Substitutions in an antibody Fv directed at a phage protein

An aspartate, set in a strand among phenylalanine, tyrosine and tryptophan residues, marks the site addressed here on a phage protein from Pseudomonadota. The binder is an antibody Fv. All structures and binding outcomes are computed predictions, untested by experiment.

Target sequence: MSIVRKGVVVTGEYSGWKIVVVGDHDGDTGGYYLYLKKSDTEGFDYWFEHEAELQAQLFDFEVEWIAY

Starting Fv: VH: QVQLVQSGAEVKKPGSSVKVSCKASGGSFRTIGVHWVRQAPGQGLEWMGGIRPIVGLVDYNQRFKGRVTITADESTSTAYMELSSLRSEDTAVYYCARGAGSLKSGEIFAYWGQGTLVTVSS VL: DIVMTQTPLSLSVTPGQPASISCRSSQSVLDILGYTSLHWYLQKPGQSPQLLIYFASDRFSGVPDRFSGSGSGTDFTLKISRVEAEDVGVYYCMQALKLPATFGQGTKLEIK

This is the structural model for those sequences.
Amino acid sequence: MSIVRKGVVVTGEYSGWKIVVVGDHDGDTGGYYLYLKKSDTEGFDYWFEHEAELQAQLFDFEVEWIAY
Amino acid sequence: QVQLVQSGAEVKKPGSSVKVSCKASGGSFRTIGVHWVRQAPGQGLEWMGGIRPIVGLVDYNQRFKGRVTITADESTSTAYMELSSLRSEDTAVYYCARGAGSLKSGEIFAYWGQGTLVTVSS
Amino acid sequence: DIVMTQTPLSLSVTPGQPASISCRSSQSVLDILGYTSLHWYLQKPGQSPQLLIYFASDRFSGVPDRFSGSGSGTDFTLKISRVEAEDVGVYYCMQALKLPATFGQGTKLEIK
Repeated sequence: MSIVRKGVVVTGEYSGWKIVVVGDHDGDTGGYYLYLKKSDTEGFDYWFEHEAELQAQLFDFEVEWIAY
Repeated sequence: QVQLVQSGAEVKKPGSSVKVSCKASGGSFRTIGVHWVRQAPGQGLEWMGGIRPIVGLVDYNQRFKGRVTITADESTSTAYMELSSLRSEDTAVYYCARGAGSLKSGEIFAYWGQGTLVTVSS
Repeated sequence: DIVMTQTPLSLSVTPGQPASISCRSSQSVLDILGYTSLHWYLQKPGQSPQLLIYFASDRFSGVPDRFSGSGSGTDFTLKISRVEAEDVGVYYCMQALKLPATFGQGTKLEIK
């Protein structure tokens, strides 16, 4: 199914928001999901066809990644 | 191919509850999830809320706070919207809608269910 | 809530002529990643809504190229270069930047 990676944005307007990355390479969409969450009831989700696009967007966030 | 198939029309009395189902075909149910939009007769569209199961994100329009519950059964790829304490002004067609991965955002509703008419009358 | 205001609310067009629908948001709908969270839907009589344009200007798959979207910030336009009979219905703009997601009031397109 998917590769899941979690972190926290550490700078900027969205500092403290949770960020989650999910790979969907075996799903009907393929690609990668980026979730940006303030809470369980406030967040954004984005999709990227290629890992390079995802990495470019992640570069715009300073993220402290959390081990599972 | 993505399809969203909803449960059938319902007639309800004021004060009761209704639970509408939306079965999604195609993959990626956990990641994309489902949103609910209603349309009162002769009126425009009103977003009610949405669920993205993989991250436990359930958003609600605060207009319905306390009356709407959105859930999902991942094993059947089915989302549910339950509206409680029904009033006559809740008479509407209730749609489920879903994004597509290729559209960059899950809030871009590329696929819609056929709609479920809920009539609230005494 | 972000208020979406459509003008006109009703539009009657001779087949083959252009049509233009305005949508104005009460605040910017540009998101953190630089996407404009403004989308257009058509609801044909008796049908569910269908996606036409997303991110202000991107045409959804299968949508004829006579449909185009433009705008930025708070001022957006949907254009139909040559209206056809199948274009009859109600057009809605929607923002999905901030909760709750909100729609415009709708613009009913009719054929003269």

Numbering is sequential along each chain and follows no antibody scheme. In the starting model, that aspartate, target Asp45, forms a salt bridge with heavy-chain Arg52. Heavy-chain CDR-H1 and CDR-H2 cover target Tyr33 and Tyr35, CDR-H3 runs alongside target Trp47, and light-chain CDR-L1 rests on target Tyr46 and Phe61. Each design is made from the current lead, initially the starting Fv, and compared with it.

Heavy-chain p.Ser102Arg increases predicted affinity. The CDR-H3 serine contacts only target Trp47, whereas arginine keeps that contact, lies against target Thr29 and hydrogen-bonds to the backbone of target Asp28 and Thr29. The heavy-chain Gly101 backbone also gains a hydrogen bond to target Trp47. The long side chain probably helps by bridging strand and loop. This design becomes the current lead.

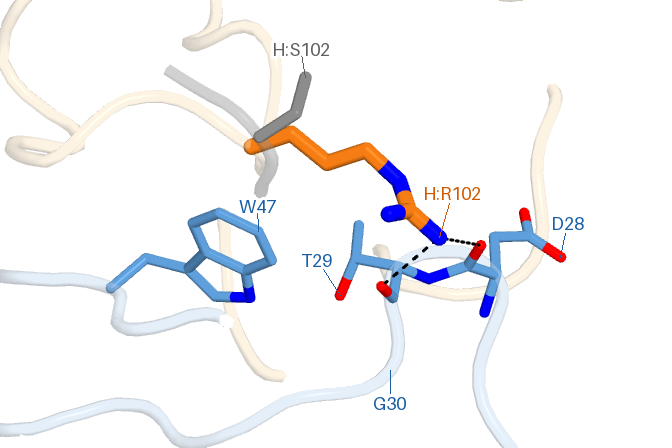
Heavy-chain p.Ser102Arg, with the old side chain gray, the new one orange, and target Asp28, Thr29, Gly30 and Trp47 blue. Dashes in these pictures mark polar contacts in a single prediction; the text counts only contacts that most of the models share.

With heavy-chain p.Glu107Phe, computed binding goes up. The CDR-H3 glutamate touches target Phe44 and hydrogen-bonds to the backbone of target Asp45, but brings its negative charge close to that aspartate. Phenylalanine retains only the Phe44 contact, while heavy-chain Ser28, Thr31 and Asp59 gain hydrogen bonds elsewhere. Relief of charge repulsion is the likely benefit, and the substitution is carried forward.

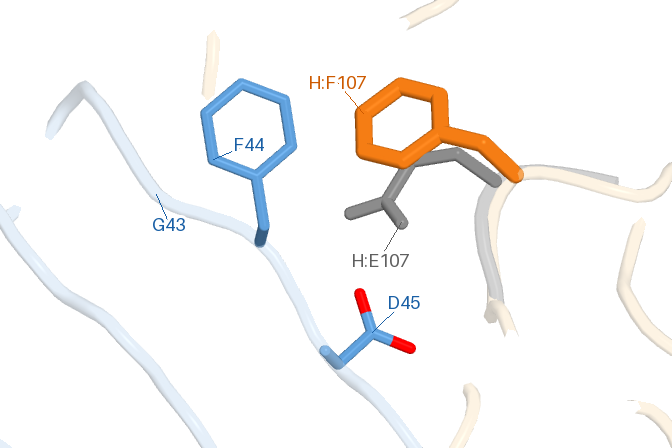
Heavy-chain p.Glu107Phe beside target Gly43, Phe44 and Asp45.

Heavy-chain p.Arg52Trp leaves predicted binding essentially unchanged. Both residues lie against target Tyr35 and Asp45 from CDR-H2, with an indole hydrogen bond replacing the salt bridge to Asp45. Elsewhere, gains at target Asp45 and Tyr46 accompany losses at target Met1, Val22 and Asp28. The salt bridge appears replaceable, but the current lead keeps arginine.

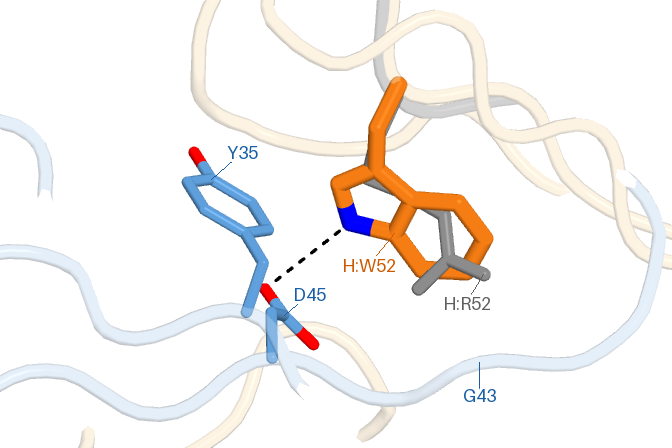
Heavy-chain p.Arg52Trp with target Tyr35, Gly43 and Asp45.

After heavy-chain p.Ser105Asp, predicted affinity decreases sharply. The CDR-H3 serine sits against target Tyr46, whereas aspartate only grazes target Asp45, and heavy-chain Thr31 loses its hydrogen bond to target Tyr33. A carboxylate next to Asp45 plausibly incurs both repulsion and a cost for shedding water. Serine stays.

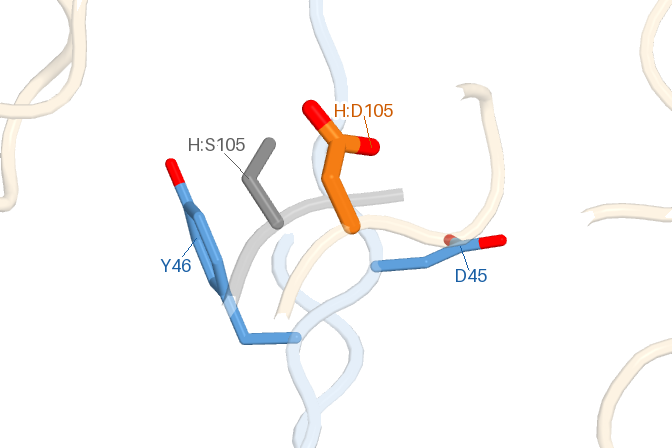
Heavy-chain p.Ser105Asp near target Asp45 and Tyr46.

Light-chain p.Leu33Tyr greatly reduces predicted binding. Leucine in CDR-L1 nestles among target Tyr46, Gln57 and Phe61. Tyrosine keeps these partners and adds target Leu34, while heavy-chain Ser105 loses contact with target Tyr46. The contacts alone do not explain so large a drop, though the rigid, hydroxyl-bearing ring may fit this mostly hydrophobic patch poorly. Leucine is retained.

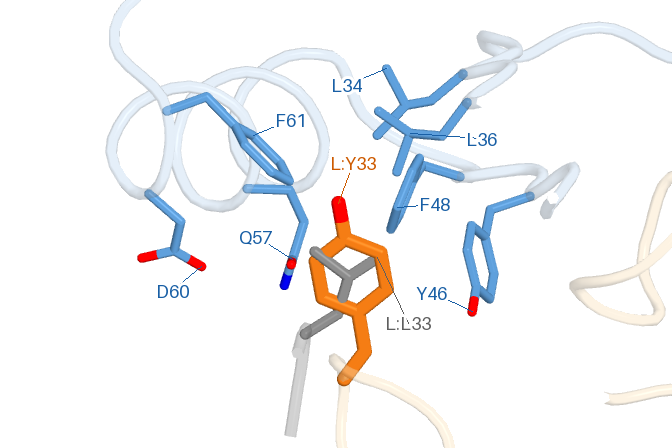
Light-chain p.Leu33Tyr among target Leu34, Leu36, Tyr46, Phe48, Gln57, Asp60 and Phe61.

With heavy-chain p.Arg102Val, computed binding goes down. Valine still touches target Trp47 but gives up arginine's packing and hydrogen bond at target Thr29. The hydrogen bond from heavy-chain Ser28 to target Asp28 and the packing of heavy-chain Val55 against target Lys37 also disappear. Like serine, valine seems too short to reach the loop, and arginine stays.

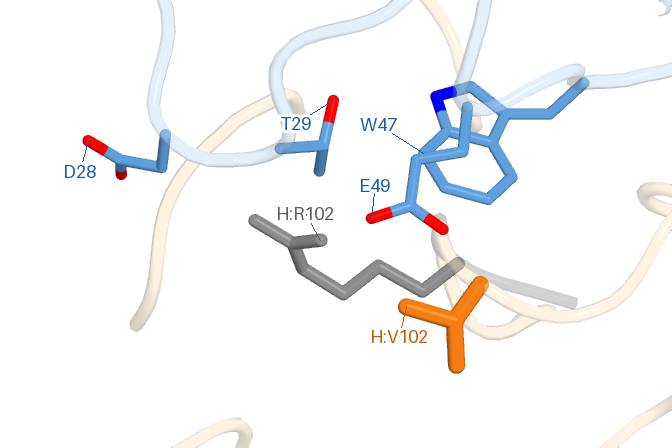
Heavy-chain p.Arg102Val with target Asp28, Thr29, Trp47 and Glu49.

Heavy-chain p.Ser28Gly decreases predicted affinity. This CDR-H1 serine hydrogen-bonds to target Asp28 through both backbone and hydroxyl, and glycine preserves only the backbone bond. Farther away, packing is gained at target Lys37 and lost at target Tyr46. The missing hydroxyl and a more flexible loop may both contribute. The design is set aside.

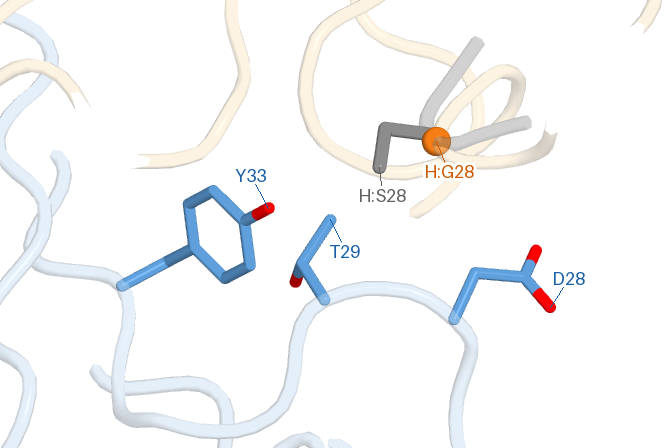
Heavy-chain p.Ser28Gly beside target Asp28, Thr29 and Tyr33.

In the design carrying heavy-chain p.Gly106Ser, predicted binding is improved. Glycine links CDR-H3 to target Asp45 through the backbone alone, and serine adds a side-chain hydrogen bond. Heavy-chain Lys104 gains a bond to the target Trp47 backbone and heavy-chain Leu57 meets target Lys37, although heavy-chain Ser105 leaves target Tyr46. A small, neutral donor appears well suited to the aspartate. This design becomes the current lead.

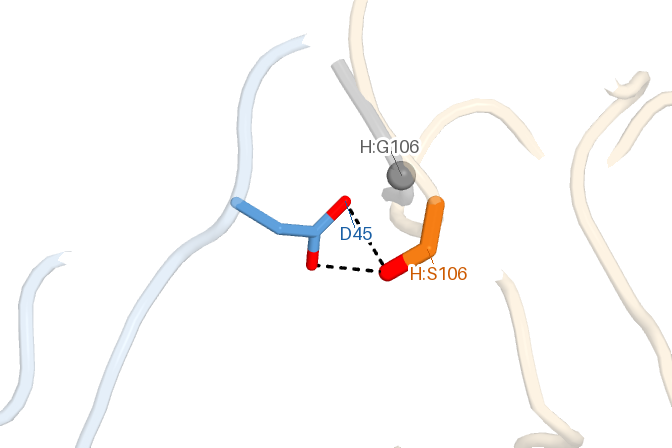
Heavy-chain p.Gly106Ser next to target Asp45.

When light-chain p.Leu97Ala and p.Lys98Gln are made together, predicted affinity increases. Both CDR-L3 positions merely brush target Phe44, before and after. The contacts change elsewhere: light-chain Ile32 gains packing against target Trp17, Leu36 and Phe44, while heavy-chain Phe107 draws back from target Phe44. The pair may let CDR-L1 settle more closely onto the hydrophobic surface, but neither substitution can be credited alone. Both are carried forward.

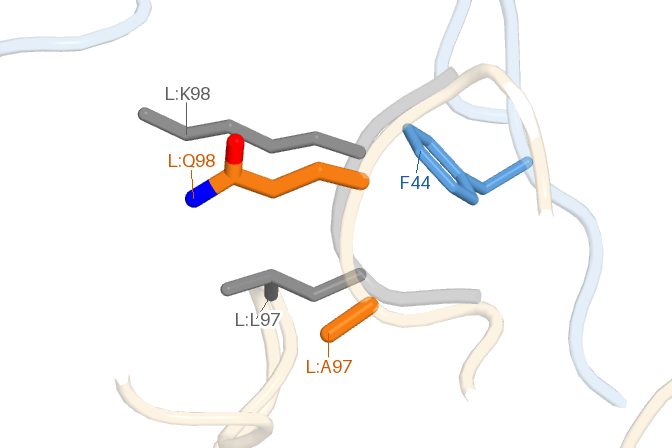
Light-chain p.Leu97Ala and p.Lys98Gln with target Phe44.

Light-chain p.Leu99Asn makes little difference to computed binding. The CDR-L3 leucine contacts target Glu42 and Phe44, and asparagine only Glu42. Heavy-chain Tyr60 picks up target Thr41, while heavy-chain Asp59 loses its bond to the target Glu42 backbone. A hydrophobic side chain seems optional here, and the current lead stands.

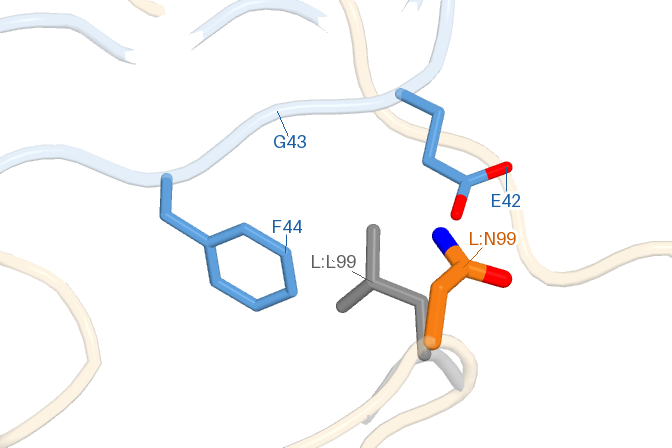
Light-chain p.Leu99Asn near target Glu42, Gly43 and Phe44.

With heavy-chain p.Gly101Glu, predicted affinity holds about level. Glycine in CDR-H3 scarcely reaches target Thr29. Glutamate lies against it but also approaches the like charge of target Asp28, and heavy-chain Tyr60 gains contact with target Thr41. Added packing and repulsion may roughly cancel. Glycine is kept.

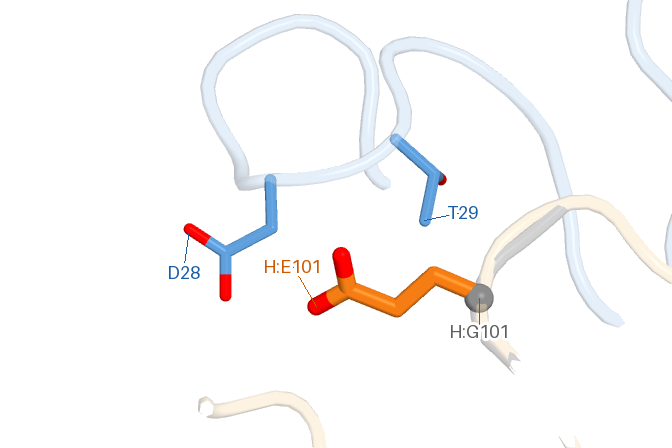
Heavy-chain p.Gly101Glu beside target Asp28 and Thr29.

Heavy-chain p.Lys104Phe reduces predicted binding. The main-chain pairing of CDR-H3 with target Trp47 survives, but lysine's side-chain bond to that backbone and its contact with target Phe48 do not. Heavy-chain Arg102 also loses a salt bridge to target Glu49. New contacts at target Asp40 and Asp45 apparently fail to compensate, suggesting that the position needs a flexible, positively charged donor. Lysine stays.

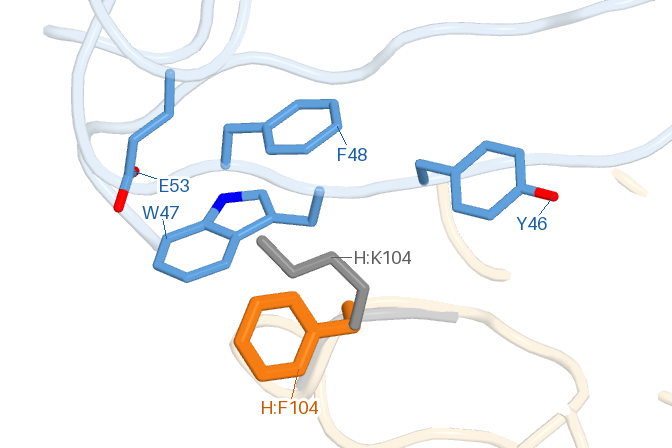
Heavy-chain p.Lys104Phe with target Tyr46, Trp47, Phe48 and Glu53.

For heavy-chain p.Lys104Arg, predicted binding is about unchanged. Arginine reproduces lysine's contacts with target Trp47 and Phe48 and adds a salt bridge to target Glu53, while light-chain Leu33 reaches target Phe48. Either long, basic residue seems to serve, with no evident return from the extra ion pair. The current lead keeps lysine.

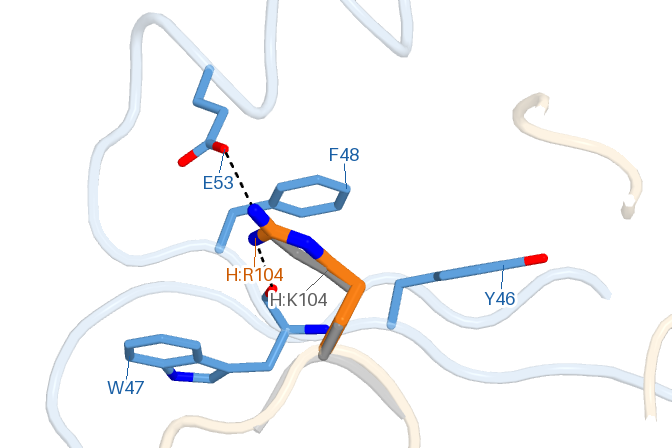
Heavy-chain p.Lys104Arg with target Tyr46, Trp47, Phe48 and Glu53.

Light-chain p.Leu99Val leaves computed binding much as it is. The shorter side chain still touches target Glu42 and Phe44, so leucine's extra length appears unnecessary. Heavy-chain contacts shift, with gains at target Thr41 and Glu42 and losses at target Met1 and Tyr33. The substitution is not adopted.

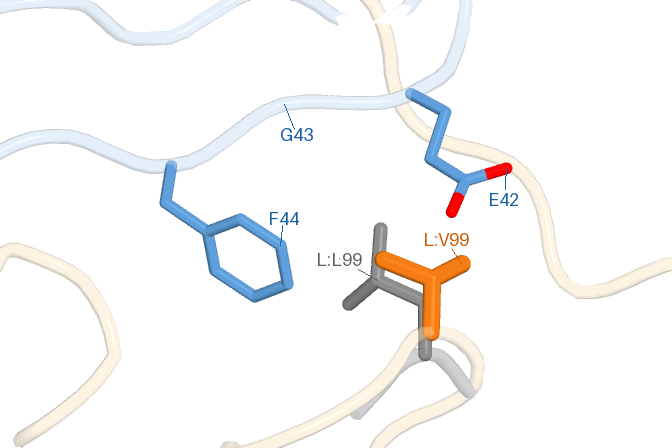
Light-chain p.Leu99Val near target Glu42, Gly43 and Phe44.

After heavy-chain p.Ile32Val, predicted affinity is similar. Shortening this CDR-H1 side chain removes most of its contact with target Tyr33, but the heavy-chain Gly101 backbone gains a hydrogen bond to the same tyrosine, which may offset the loss. Isoleucine remains.

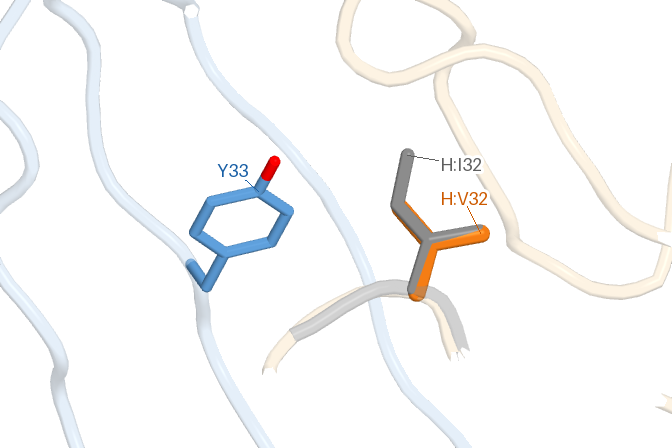
Heavy-chain p.Ile32Val next to target Tyr33.

Heavy-chain p.Phe107Asn has no clear effect on predicted binding. In the current lead, phenylalanine only skims target Gly43, Phe44 and Asp45, and asparagine just brushes Phe44. Heavy-chain Ser105 gains a bond to the target Asp45 backbone. The similar showing of two very different neutral residues suggests that the earlier gain here comes mainly from removing glutamate's charge. Phenylalanine is retained.

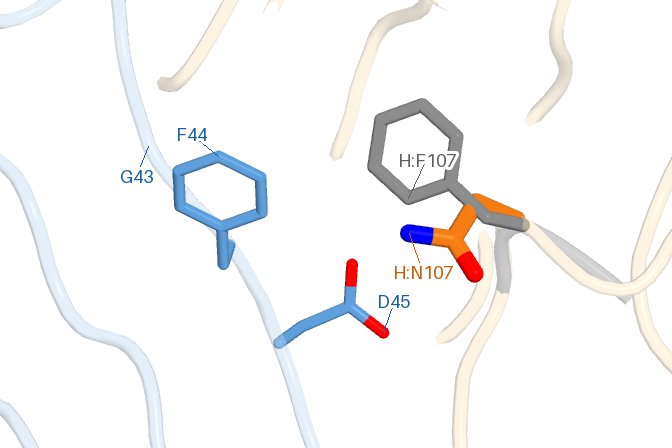
Heavy-chain p.Phe107Asn beside target Gly43, Phe44 and Asp45.

With light-chain p.Gln98Glu, computed binding stays roughly level. Both side chains make only marginal contact with target Phe44, and heavy-chain Tyr60 gains contact with target Thr41. The charge is probably tolerated because the position is peripheral. Glutamine stays.

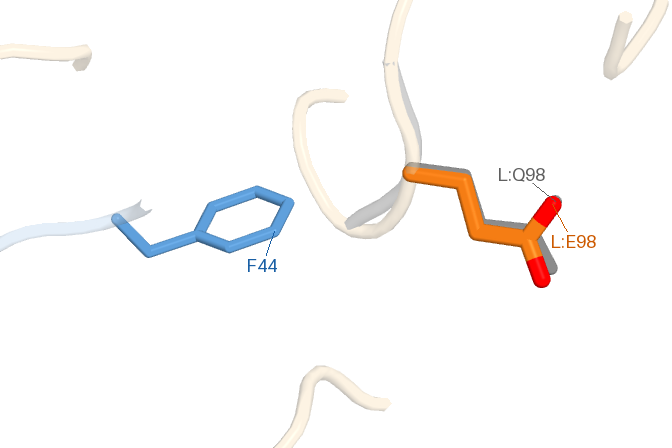
Light-chain p.Gln98Glu with target Phe44.

Heavy-chain p.Arg30Val leaves predicted affinity about the same. Arginine and valine each rest against target Met1 from CDR-H1, so the contact seems to require neither length nor charge. The current lead is unaltered.

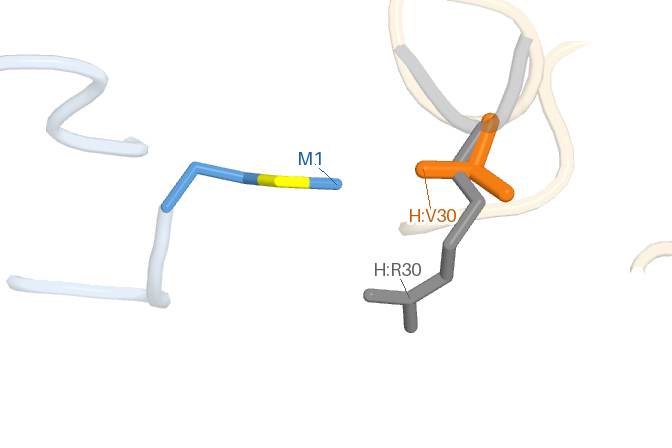
Heavy-chain p.Arg30Val next to target Met1.

The best design overall combines heavy-chain p.Ser102Arg, p.Gly106Ser and p.Glu107Phe with light-chain p.Leu97Ala and p.Lys98Gln. Its predicted binding is greatly improved over the starting Fv, and its interface is modelled with confidence.

Best design: VH: QVQLVQSGAEVKKPGSSVKVSCKASGGSFRTIGVHWVRQAPGQGLEWMGGIRPIVGLVDYNQRFKGRVTITADESTSTAYMELSSLRSEDTAVYYCARGAGRLKSSFIFAYWGQGTLVTVSS VL: DIVMTQTPLSLSVTPGQPASISCRSSQSVLDILGYTSLHWYLQKPGQSPQLLIYFASDRFSGVPDRFSGSGSGTDFTLKISRVEAEDVGVYYCMQAAQLPATFGQGTKLEIK

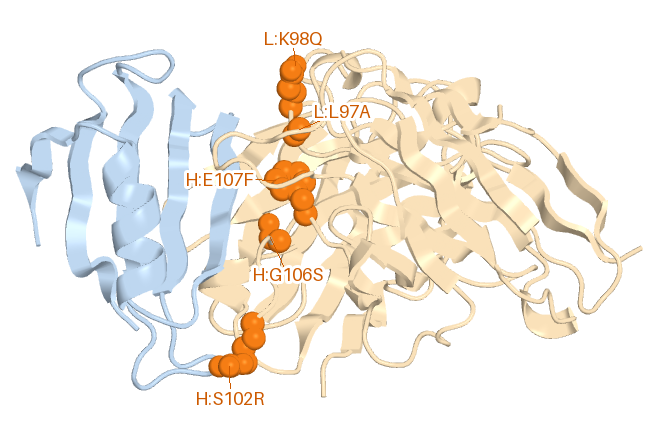
The whole final complex, with the target pale blue, the binder pale orange and side chains that differ from the start as orange spheres.

The predictions favor a CDR-H3 that follows the target strand from Asp45 to Phe48 and supplies hydrogen-bond donors. In the heavy chain, this means a long residue such as Arg102 spanning target Trp47 and Thr29, lysine or arginine at position 104, and the small hydroxyl of Ser106 at target Asp45. Heavy-chain position 107 does better neutral than acidic, position 52 accepts arginine or tryptophan, and Ser28 is preferred to glycine beside target Asp28. Heavy-chain Thr31 and CDR-H2 residues Ile54, Val55, Leu57, Val58 and Asp59 add packing and hydrogen bonds, although alternatives there are untested.

On the light-chain side, the models favor aliphatic Ile32 and Leu33 against the hydrophobic surface around target Leu36 and Phe61, with light-chain Asp31 and Tyr35 holding target Tyr46, and the Ala97 and Gln98 pair in CDR-L3. Heavy-chain positions 30, 32 and 101 and light-chain positions 98 and 99 tolerate the single substitutions tried. The predictions argue most strongly against aspartate at heavy-chain 105, close to target Asp45, and tyrosine at light-chain 33. They also disfavor glutamate at heavy-chain 107, a short side chain at heavy-chain 102 and phenylalanine at heavy-chain 104.